Designing a nanobody against a group I intron-associated PD-(D/E)XK endonuclease from Staphylococcaceae

Target sequence: MAHESTLTGGVSEHLATAMLLSNGFSVFHAAVPEVYDLIVVGKDDDGDNVVFTVQVKTVKIRSDREGQVVIKGANSNGVPYSRKDVDYIFGVHLDSNTGYLIPNNEQSEYWAMDFETARTKWTEYSL

Starting nanobody, numbered sequentially along the chain: QVQLVESGGGLVQPGRSLRLSCAASGYTPLILYMAWYRQAPGKQRELVASINGQGRTNYADSVKGRFTISRDNGKNTVYLQMNSLKPEDTAVYYCNVDDTDYWGQGTQVTVSS

Computed backbone of the complex, before any changes:
């Protein structure tokens, strides 16, 4: 039986996949473990294919920071993901089935004061 | 590699308008966030306005109601319409995409009688 954090991460990856598919992206999972979780194919504004890599994270609400919406940008060792490997981070908020696609700027975390700010600052998707 | 080209700056009298443009090229994958910053001599660069891929905007308090940010579908171009210009709006204006550390040369806006 998988560890609870592994199951939560799996739920977030499948929700991210569903959110992206429902918004017109194609989504692919790696056949072996990679530093990113998903490969995503979409169309740019010119109609050309764009392919990008995505790391999926579960959003945390920091009650000790007055309810900040926080998405980690780093691996389990605290090292930020390199833009060479990860183009975007997709944060899933499980309670609302809402996702946020954010550019990877090689930061250990990304945050917004509240959900209204998050929706303005990042690209929001939902089921 | 990313290239940002700002244009539309100039010298204008207070109360007049200017429209800034910034074209972004060489950026793949998608641009999710575009913004205008400004930097006056001796001051830190500050956010003026931002717009995300879904059209949601944010403005600095000092420019709300006077400035409008917009982006052109299909051209990776961001605009800043600056109305009712004041001397304190004098600065070099820079655009930015996806909060990267890359900055273009900027465009000078000078508001002076």
């Amino acid at each position: 039986m998988a560890h609870e954090s592994t199951l939560t991460g799996g739920v977030s990856e499948h929700l991210a996949t569903a959110m992206l598919l429902s918004n017109g992206f194609s989504v692919f999972h790696a056949a072996v473990p990679e530093v990113y979780d998903l490969i995503v194919v979409g169309k740019d504004d010119d109609g050309d294919n764009v392919v990008f890599t995505v790391q999926v994270k579960t959003v945390k609400i920091r009650s000790d920071r007055e309810g900040q919406v926080v998405i980690k940008g780093a691996n389990s060792n605290g090292v930020p993901y390199s833009r060479k490997d990860v183009d975007y981070i997709f944060g899933v908020h499980l309670d609302s089935n809402t996702g946020y696609l954010i550019p990877n700027n090689e930061q250990s975390e990304y945050w917004a004061m509240d959900f209204e700010t998050a929706r303005t600052k990042w690209t929001e998707y939902s089921l | 590699q990313v290239q940002l080209v700002e244009s539309g700056g100039g010298l204008v009298q207070p109360g007049r308008s200017l429209r800034l443009s910034c074209a972004a090229s060489g950026y793949t994958p998608l641009i999710l966030y575009m913004a205008w910053y400004r930097q006056a001599p001796g001051k830190q660069r500050e956010l003026v306005a931002s717009i995300n891929g879904q059209g949601r905007t944010n403005y600095a308090d000092s420019v709300k109601g006077r400035f409008t940010i917009s982006r052109d579908n299909g051209k990776n171009t961001v605009y800043l319409q600056m109305n009712s210009l004041k001397p304190e709006d004098t600065a070099v204006y820079y655009c930015n995409v996806d909060d990267t550390d890359y900055w273009g040369q900027g465009t000078q806006v000078t508001v002076s009688s």

Every structure and every verdict on binding here comes from computation, not from experiment.

1. The first step makes the replacements P29K in the binder's CDR1 and D98N in CDR3. P29 rests against target V50, F52, D87 and Y88, while D98 meets target P103 and hydrogen-bonds through its backbone to N105. Does the variant hold on more tightly? Seemingly yes: predicted binding improves, and this becomes the working design. N98 keeps the old contacts, while K29 gives up V50 and F52 but forms a salt bridge with D87. That charge pairing is a plausible source of the gain.

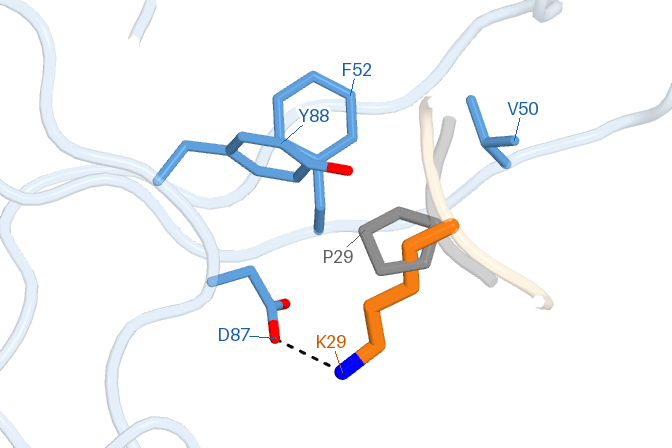
P29K beside target V50, F52, D87 and Y88, with the old side chain gray, the new one orange and the target blue. In every panel, a dashed line is a polar contact in that particular model; a bond that most other predictions lack is treated as absent in the text.

2. Next come L32K and, in CDR2, N52D. L32 nestles among target Y88, L101, I102 and P103, and N52 hydrogen-bonds to the backbone of target R119 and W122. Is predicted binding up, down or flat? Far down, and the pair is dropped. No reliable pose emerges. Lysine probably suits the hydrophobic patch poorly, and aspartate cannot donate hydrogen bonds as asparagine does.

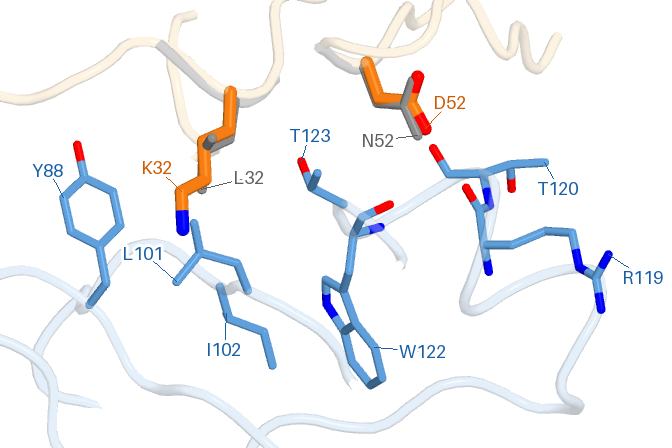
L32K and N52D, overlaid on the earlier pose, near target Y88, L101, R119 and W122.

3. Now take L30Y with L32M. L30 touches target F25, D44, V50, F52 and Y88, with a backbone hydrogen bond to Y88, and L32 fills the neighboring patch. Has predicted binding improved? No, it has declined sharply. Y30 keeps the hydrogen bond but touches less, M32 finds no lasting contact, and binder D99 loses its bond to target N105. Being hydrophobic is apparently not enough, and shape seems to matter too.

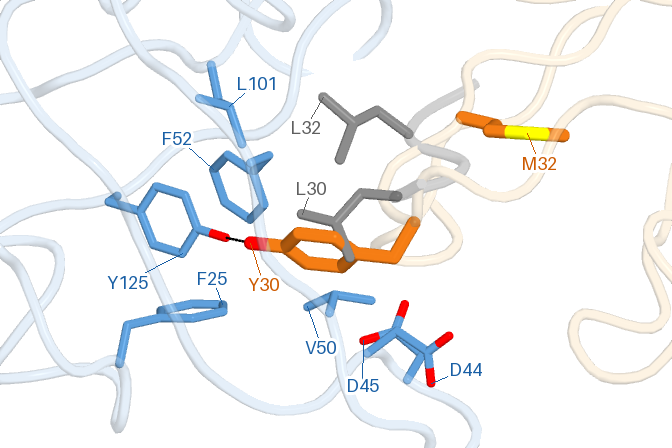
L30Y and L32M near target F25, V50, F52 and L101.

4. Y33L replaces a CDR1 residue that only grazes target K121, and D101E a CDR3 residue with no stable contact. Would this variant be preferred over the working design? Yes, it is predicted to bind better, and both replacements stay. L33 remains marginal, but E101 forms a salt bridge with target R83. Glutamate's extra methylene probably brings the charge within reach.

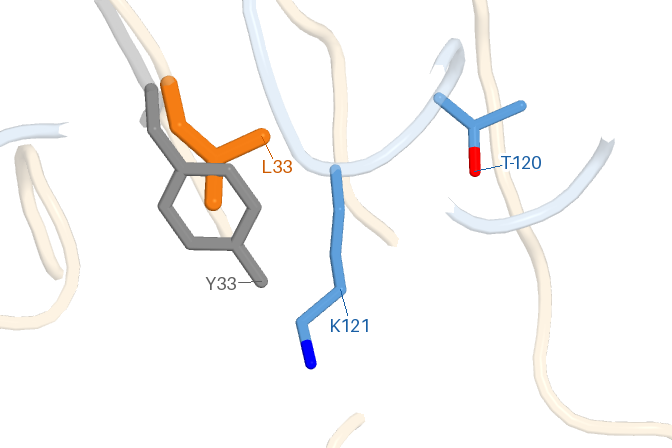
Y33L near target T120 and K121.

5. L30N and L32I alter the leucines lying against target F52, Y88 and L101. Are they likely to hurt the interaction? Yes, the predicted loss is large, and neither is kept. The variant cannot be placed with confidence. Asparagine brings a polar group to an aromatic surface, and isoleucine branches closer to the backbone than leucine, so either could spoil the fit.

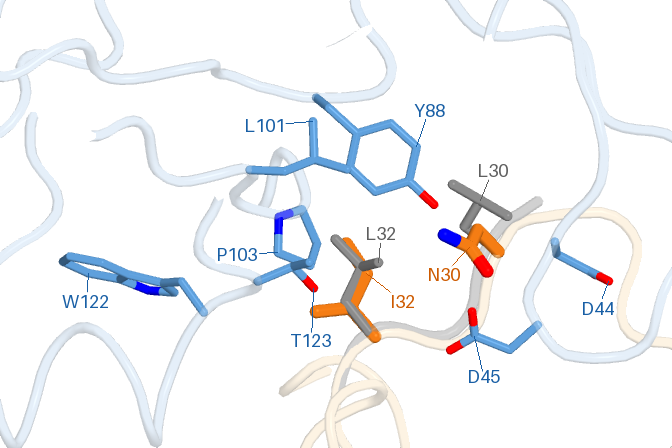
L32I and L30N near target D44, Y88, L101 and P103.

6. T28I changes a CDR1 residue that brushes target V50. R56Y changes a CDR2 arginine lying against target R119 and T120, close to R119's positive charge. Does the pair weaken binding? No, it is predicted to strengthen it, and both join the working design. I28 has no steady partner, Y56 keeps both neighbors, and binder K29 regains target V50. Relief of charge repulsion may contribute, although the replacements are not tested apart.

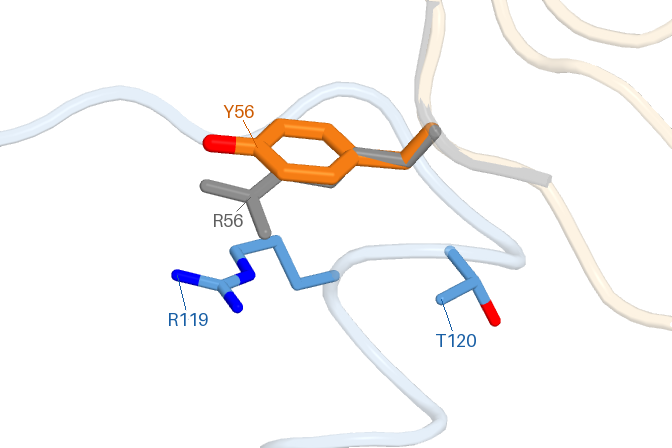
R56Y beside target R119 and T120.

7. This step combines Y27A, Q54N and the reversions Y56R and N98D. Y27 in CDR1 has no regular contact, and Q54 in CDR2 touches target T123 and bonds to the E124 backbone. Y56 lies against target R119 and T120, and N98 meets P103 and N105. Is the grip tighter? Seemingly yes, by prediction, and all are carried forward. A27 stays uninvolved and D98 keeps the same partners. N54 adds close contact with E124, while binder L32, N52 and G53 gain contacts with target T123 or T120. R56 is again near R119 but now forms a salt bridge with E124, which may offset the repulsion. The shorter N54 may let CDR2 settle closer.

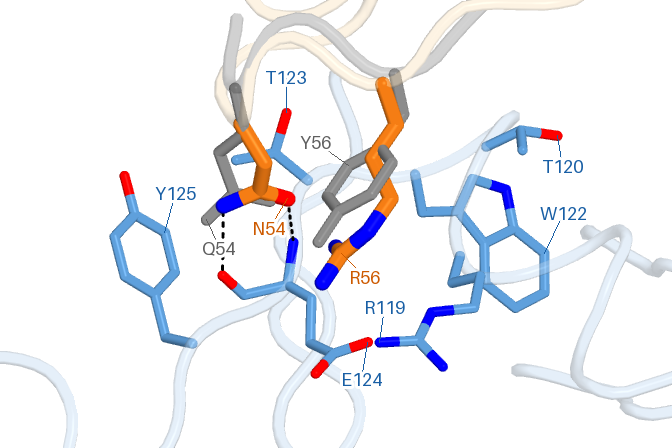
Q54N and Y56R near target R119, T120, T123 and E124.

8. Consider L30P with L33I. L30 now sits against target F25, F52 and Y88, and L33 skims T120 and K121. Does predicted binding rise, fall or stay flat? It falls steeply, so the working design stands. P30 trades F25 for V50, I33 touches target P103, and binder L32 loses target T123. Proline's rigid ring may distort CDR1, though these modest shifts hardly explain so large a drop.

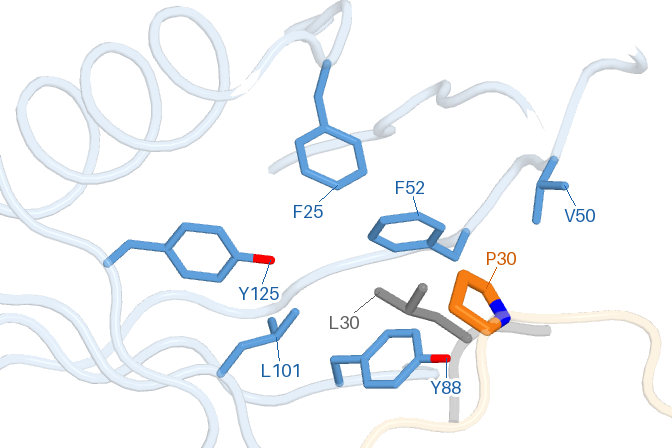
L30P near target F25, V50, F52 and Y88.

9. G53Y and N54D both fall in CDR2, where G53 makes a backbone hydrogen bond to target T123 and N54 bonds to the E124 backbone. Is there a predicted improvement? No, there is a severe decline, with no trustworthy pose. A bulky ring may block the close backbone approach that glycine allows, and aspartate would put a negative charge beside E124.

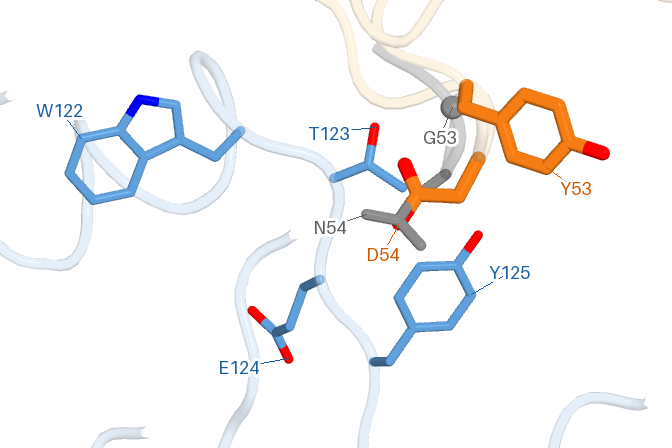
G53Y and N54D, overlaid on the earlier pose, near target W122, T123, E124 and Y125.

10. L30G replaces the side chain facing target F25, F52 and Y88, and G53R adds one where the binder meets T123. Which is preferred, the variant or the working design? The working design is predicted to bind far better. The variant finds no dependable placement, plausibly because it leaves a gap at one site and crowds the other.

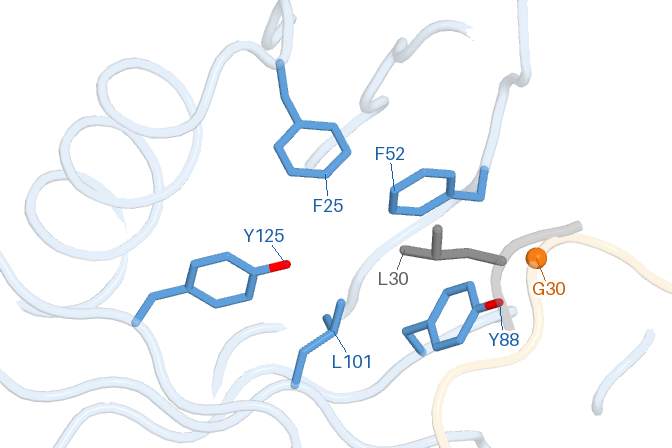
L30G near target F25, F52 and Y88.

11. K29R alters the salt-bridge partner of target D87, which also touches V50 and Y88. L32F alters the residue among target Y88, L101, I102, P103 and T123. Should we expect harm? Yes, predicted binding suffers greatly, and both are discarded. R29 keeps the bridge, but F32 leaves I102 and P103 for F25 and F52, and binder L30 loses F52 and Y88. The larger ring appears to intrude on its neighbor's place.

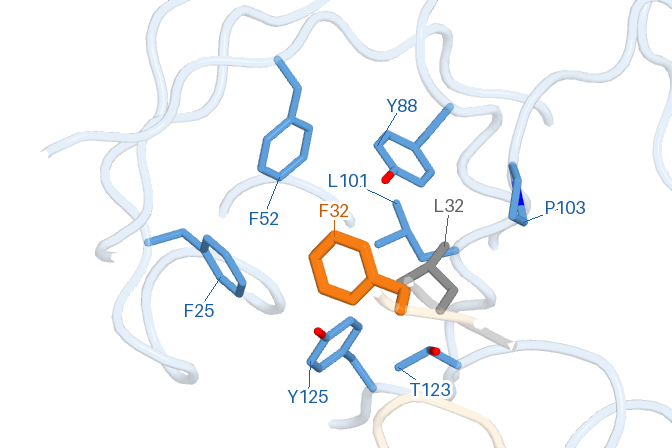
L32F near target F25, F52, Y88, L101 and P103.

12. G53Q changes the glycine bonded to target T123, and D98A the aspartate meeting target P103 and N105. Do they weaken binding? Yes, predicted binding is much weaker, and no convincing pose remains. Tyrosine, arginine and glutamine at 53 have now each accompanied this result, suggesting little room there, although each came with another replacement.

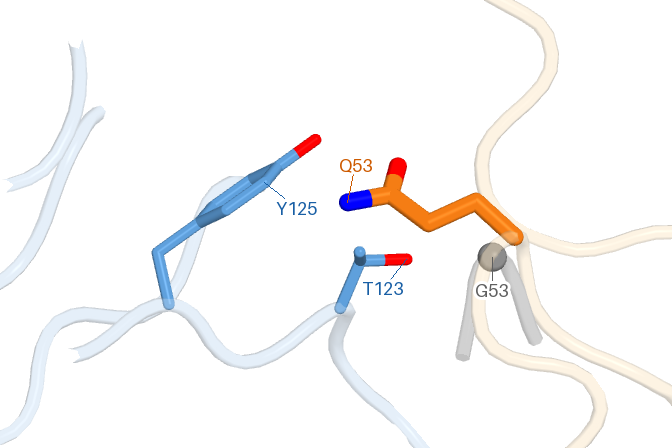
G53Q, overlaid on the earlier pose, near target T123 and Y125.

13. K29S replaces the lysine paired with target D87, and L33F the leucine at the fringe of target T120 and K121. Does this variant hold more firmly? Seemingly not; its predicted grip loosens greatly. F33 rests against K121, but S29 only brushes V50 and Y88. Serine is short and uncharged, and the missing salt bridge probably costs more than the new contact repays.

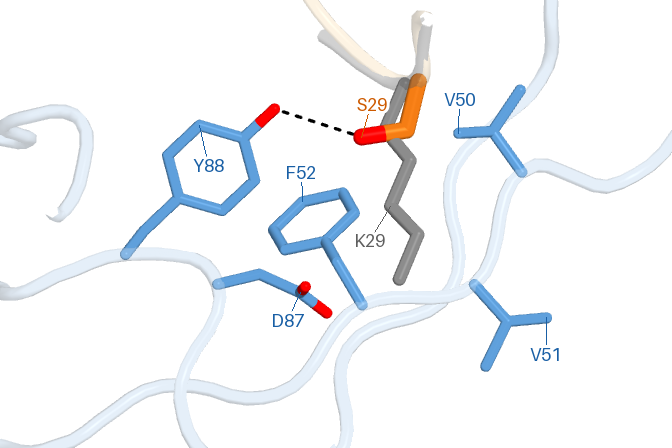
K29S near target V50, D87 and Y88.

14. L30Y is now paired with L32G, changing both leucines on the target surface that runs from F25 and F52 to P103. Up, down or flat? Predicted binding is far down. Y30 reaches target L101 and hydrogen-bonds to Y125, but G32 retains only a faint touch on T123. The new bond apparently cannot make up for an emptied hydrophobic patch.

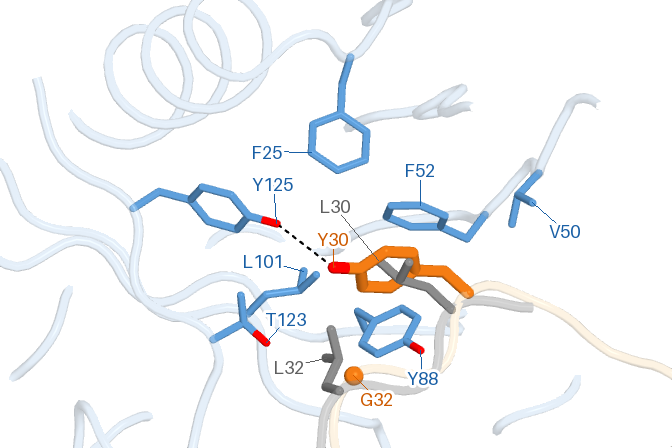
L30Y and L32G near target F52, Y88, L101, T123 and Y125.

15. L30I changes the residue against target F25, F52 and Y88, and D99E a CDR3 residue that just skims target N105. Has binding improved? No, it is predicted to be on a par, and the working design is retained. I30 keeps F25, F52 and the backbone bond to Y88 and adds V50, while E99 stays peripheral. Position 30 seems to tolerate a hydrophobic side chain of leucine's size.

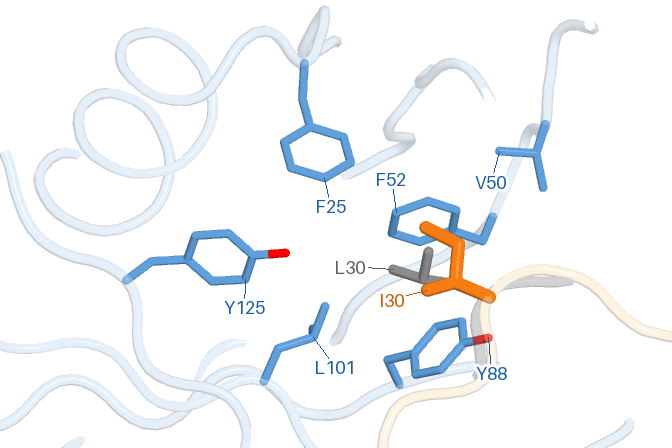
L30I near target F25, V50, F52 and Y88.

16. L33F returns, this time with E101G. L33 lightly touches target T120 and K121, and E101 pairs with target R83. Would this variant be preferred? No, the working design is predicted to bind better. F33 again meets K121, but the R83 bridge disappears, as does that between binder R56 and target E124, which may account for the decline. The milder loss than in step 13 hints that K29 matters more than E101.

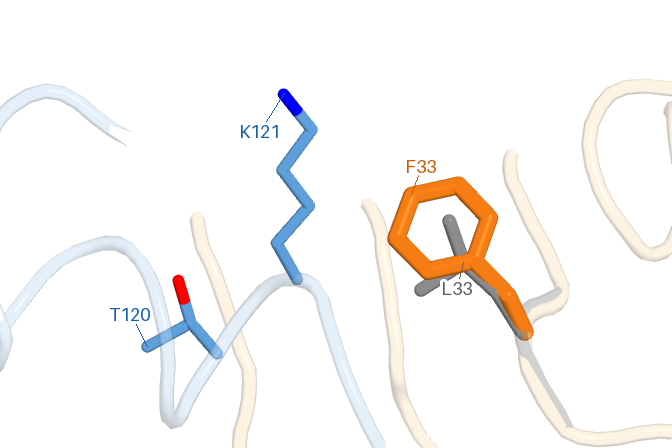
L33F beside target T120 and K121.

17. Now L30N, N52D, T57P and T100D arrive together. L30 covers the target's aromatic patch, and N52 bonds to the backbone of target R119, T120 and W122. T57 in CDR2 grazes target T120, and T100 in CDR3 grazes R83 and N105. Is the interaction likely to suffer? Yes, heavily, in the prediction, and no credible pose is found. Blame cannot be divided, but L30N and N52D each featured in an earlier collapse, perhaps through lost hydrophobic contact and lost hydrogen bonds.

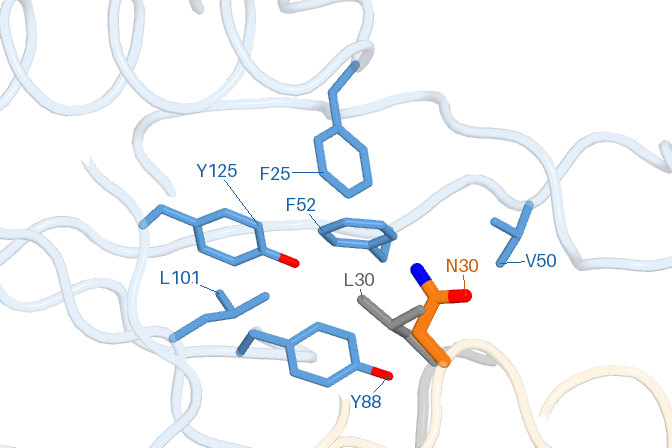
L30N, overlaid on the earlier pose, near target F25, F52 and Y88.

18. N54Q lengthens the residue against target T123 and E124, and E101D shortens the partner of target R83. Do these reversions weaken binding? Yes, the prediction is plainly weaker, and neither is kept. D101 loses the salt bridge. Q54 keeps its hydrogen bond, but binder L32 and G53 lose target T123. This mirrors steps 4 and 7 and suggests that side-chain length matters at both sites.

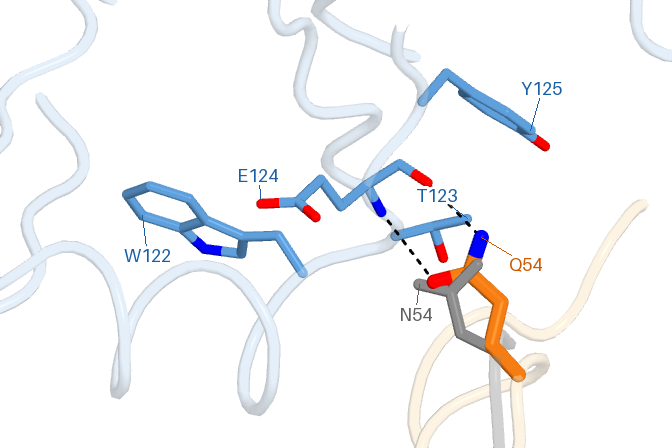
N54Q near target T123 and E124.

19. K29S is combined with D99G. K29 pairs with target D87, while D99 has only a slight contact with target N105. Does the variant grip more tightly? Seemingly not; predicted binding is far weaker, and the pose becomes uncertain. Losing the salt bridge is a likely cause, as in step 13, though glycine could also loosen CDR3.

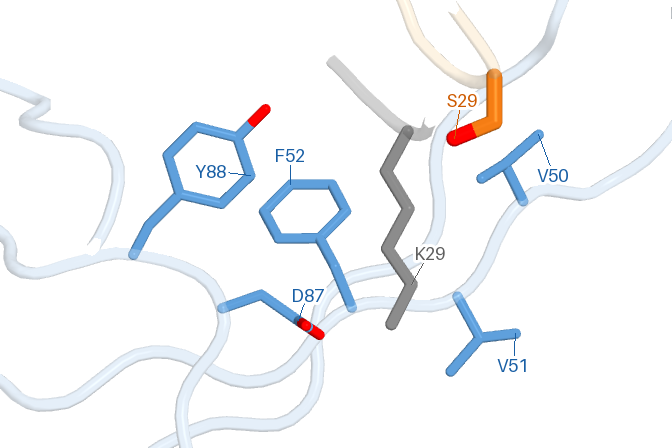
K29S near target V50, D87 and Y88.

The best design overall is the one from step 7: QVQLVESGGGLVQPGRSLRLSCAASGAIKLILLMAWYRQAPGKQRELVASINGNGRTNYADSVKGRFTISRDNGKNTVYLQMNSLKPEDTAVYYCNVDDTEYWGQGTQVTVSS

It differs from the start by Y27A, T28I, P29K, Y33L, Q54N and D101E. It is predicted to bind far better, with a confidently modelled interface that also includes a backbone hydrogen bond from framework G74 to target D45.

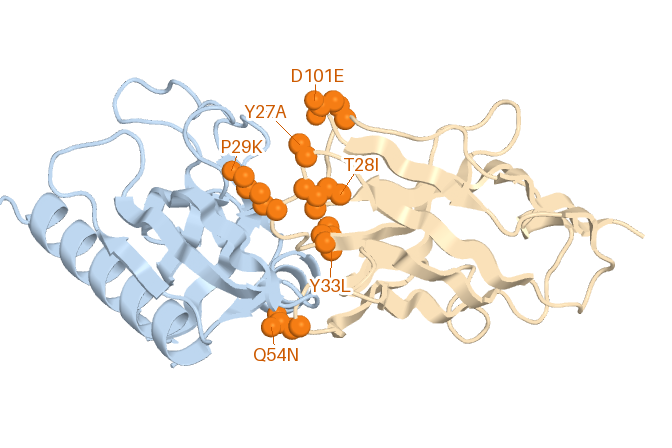
The final complex, with the target pale blue, the binder pale orange and side chains that differ from the start as orange spheres.

What does this target want from a binder? The predictions favor medium-sized aliphatic side chains in CDR1: leucine or isoleucine at 30 against target F25, F52 and Y88, and leucine at 32 against target Y88, L101, I102 and P103. In CDR2 they favor N52, G53 and N54, which hydrogen-bond along the target stretch from R119 to E124. Around these they favor long charged side chains, with binder K29 reaching target D87, E101 reaching R83, and R56 reaching E124 despite nearby R119. Binder 98 meets target P103 and N105 as either aspartate or asparagine.

The predictions disfavor polar, aromatic, proline or glycine residues at binder 30, every replacement tried at 32, large side chains at 53, aspartate at 52 or 54, and shortening the salt-bridging residues at 29 and 101. Since replacements always came in groups, each preference remains an inference.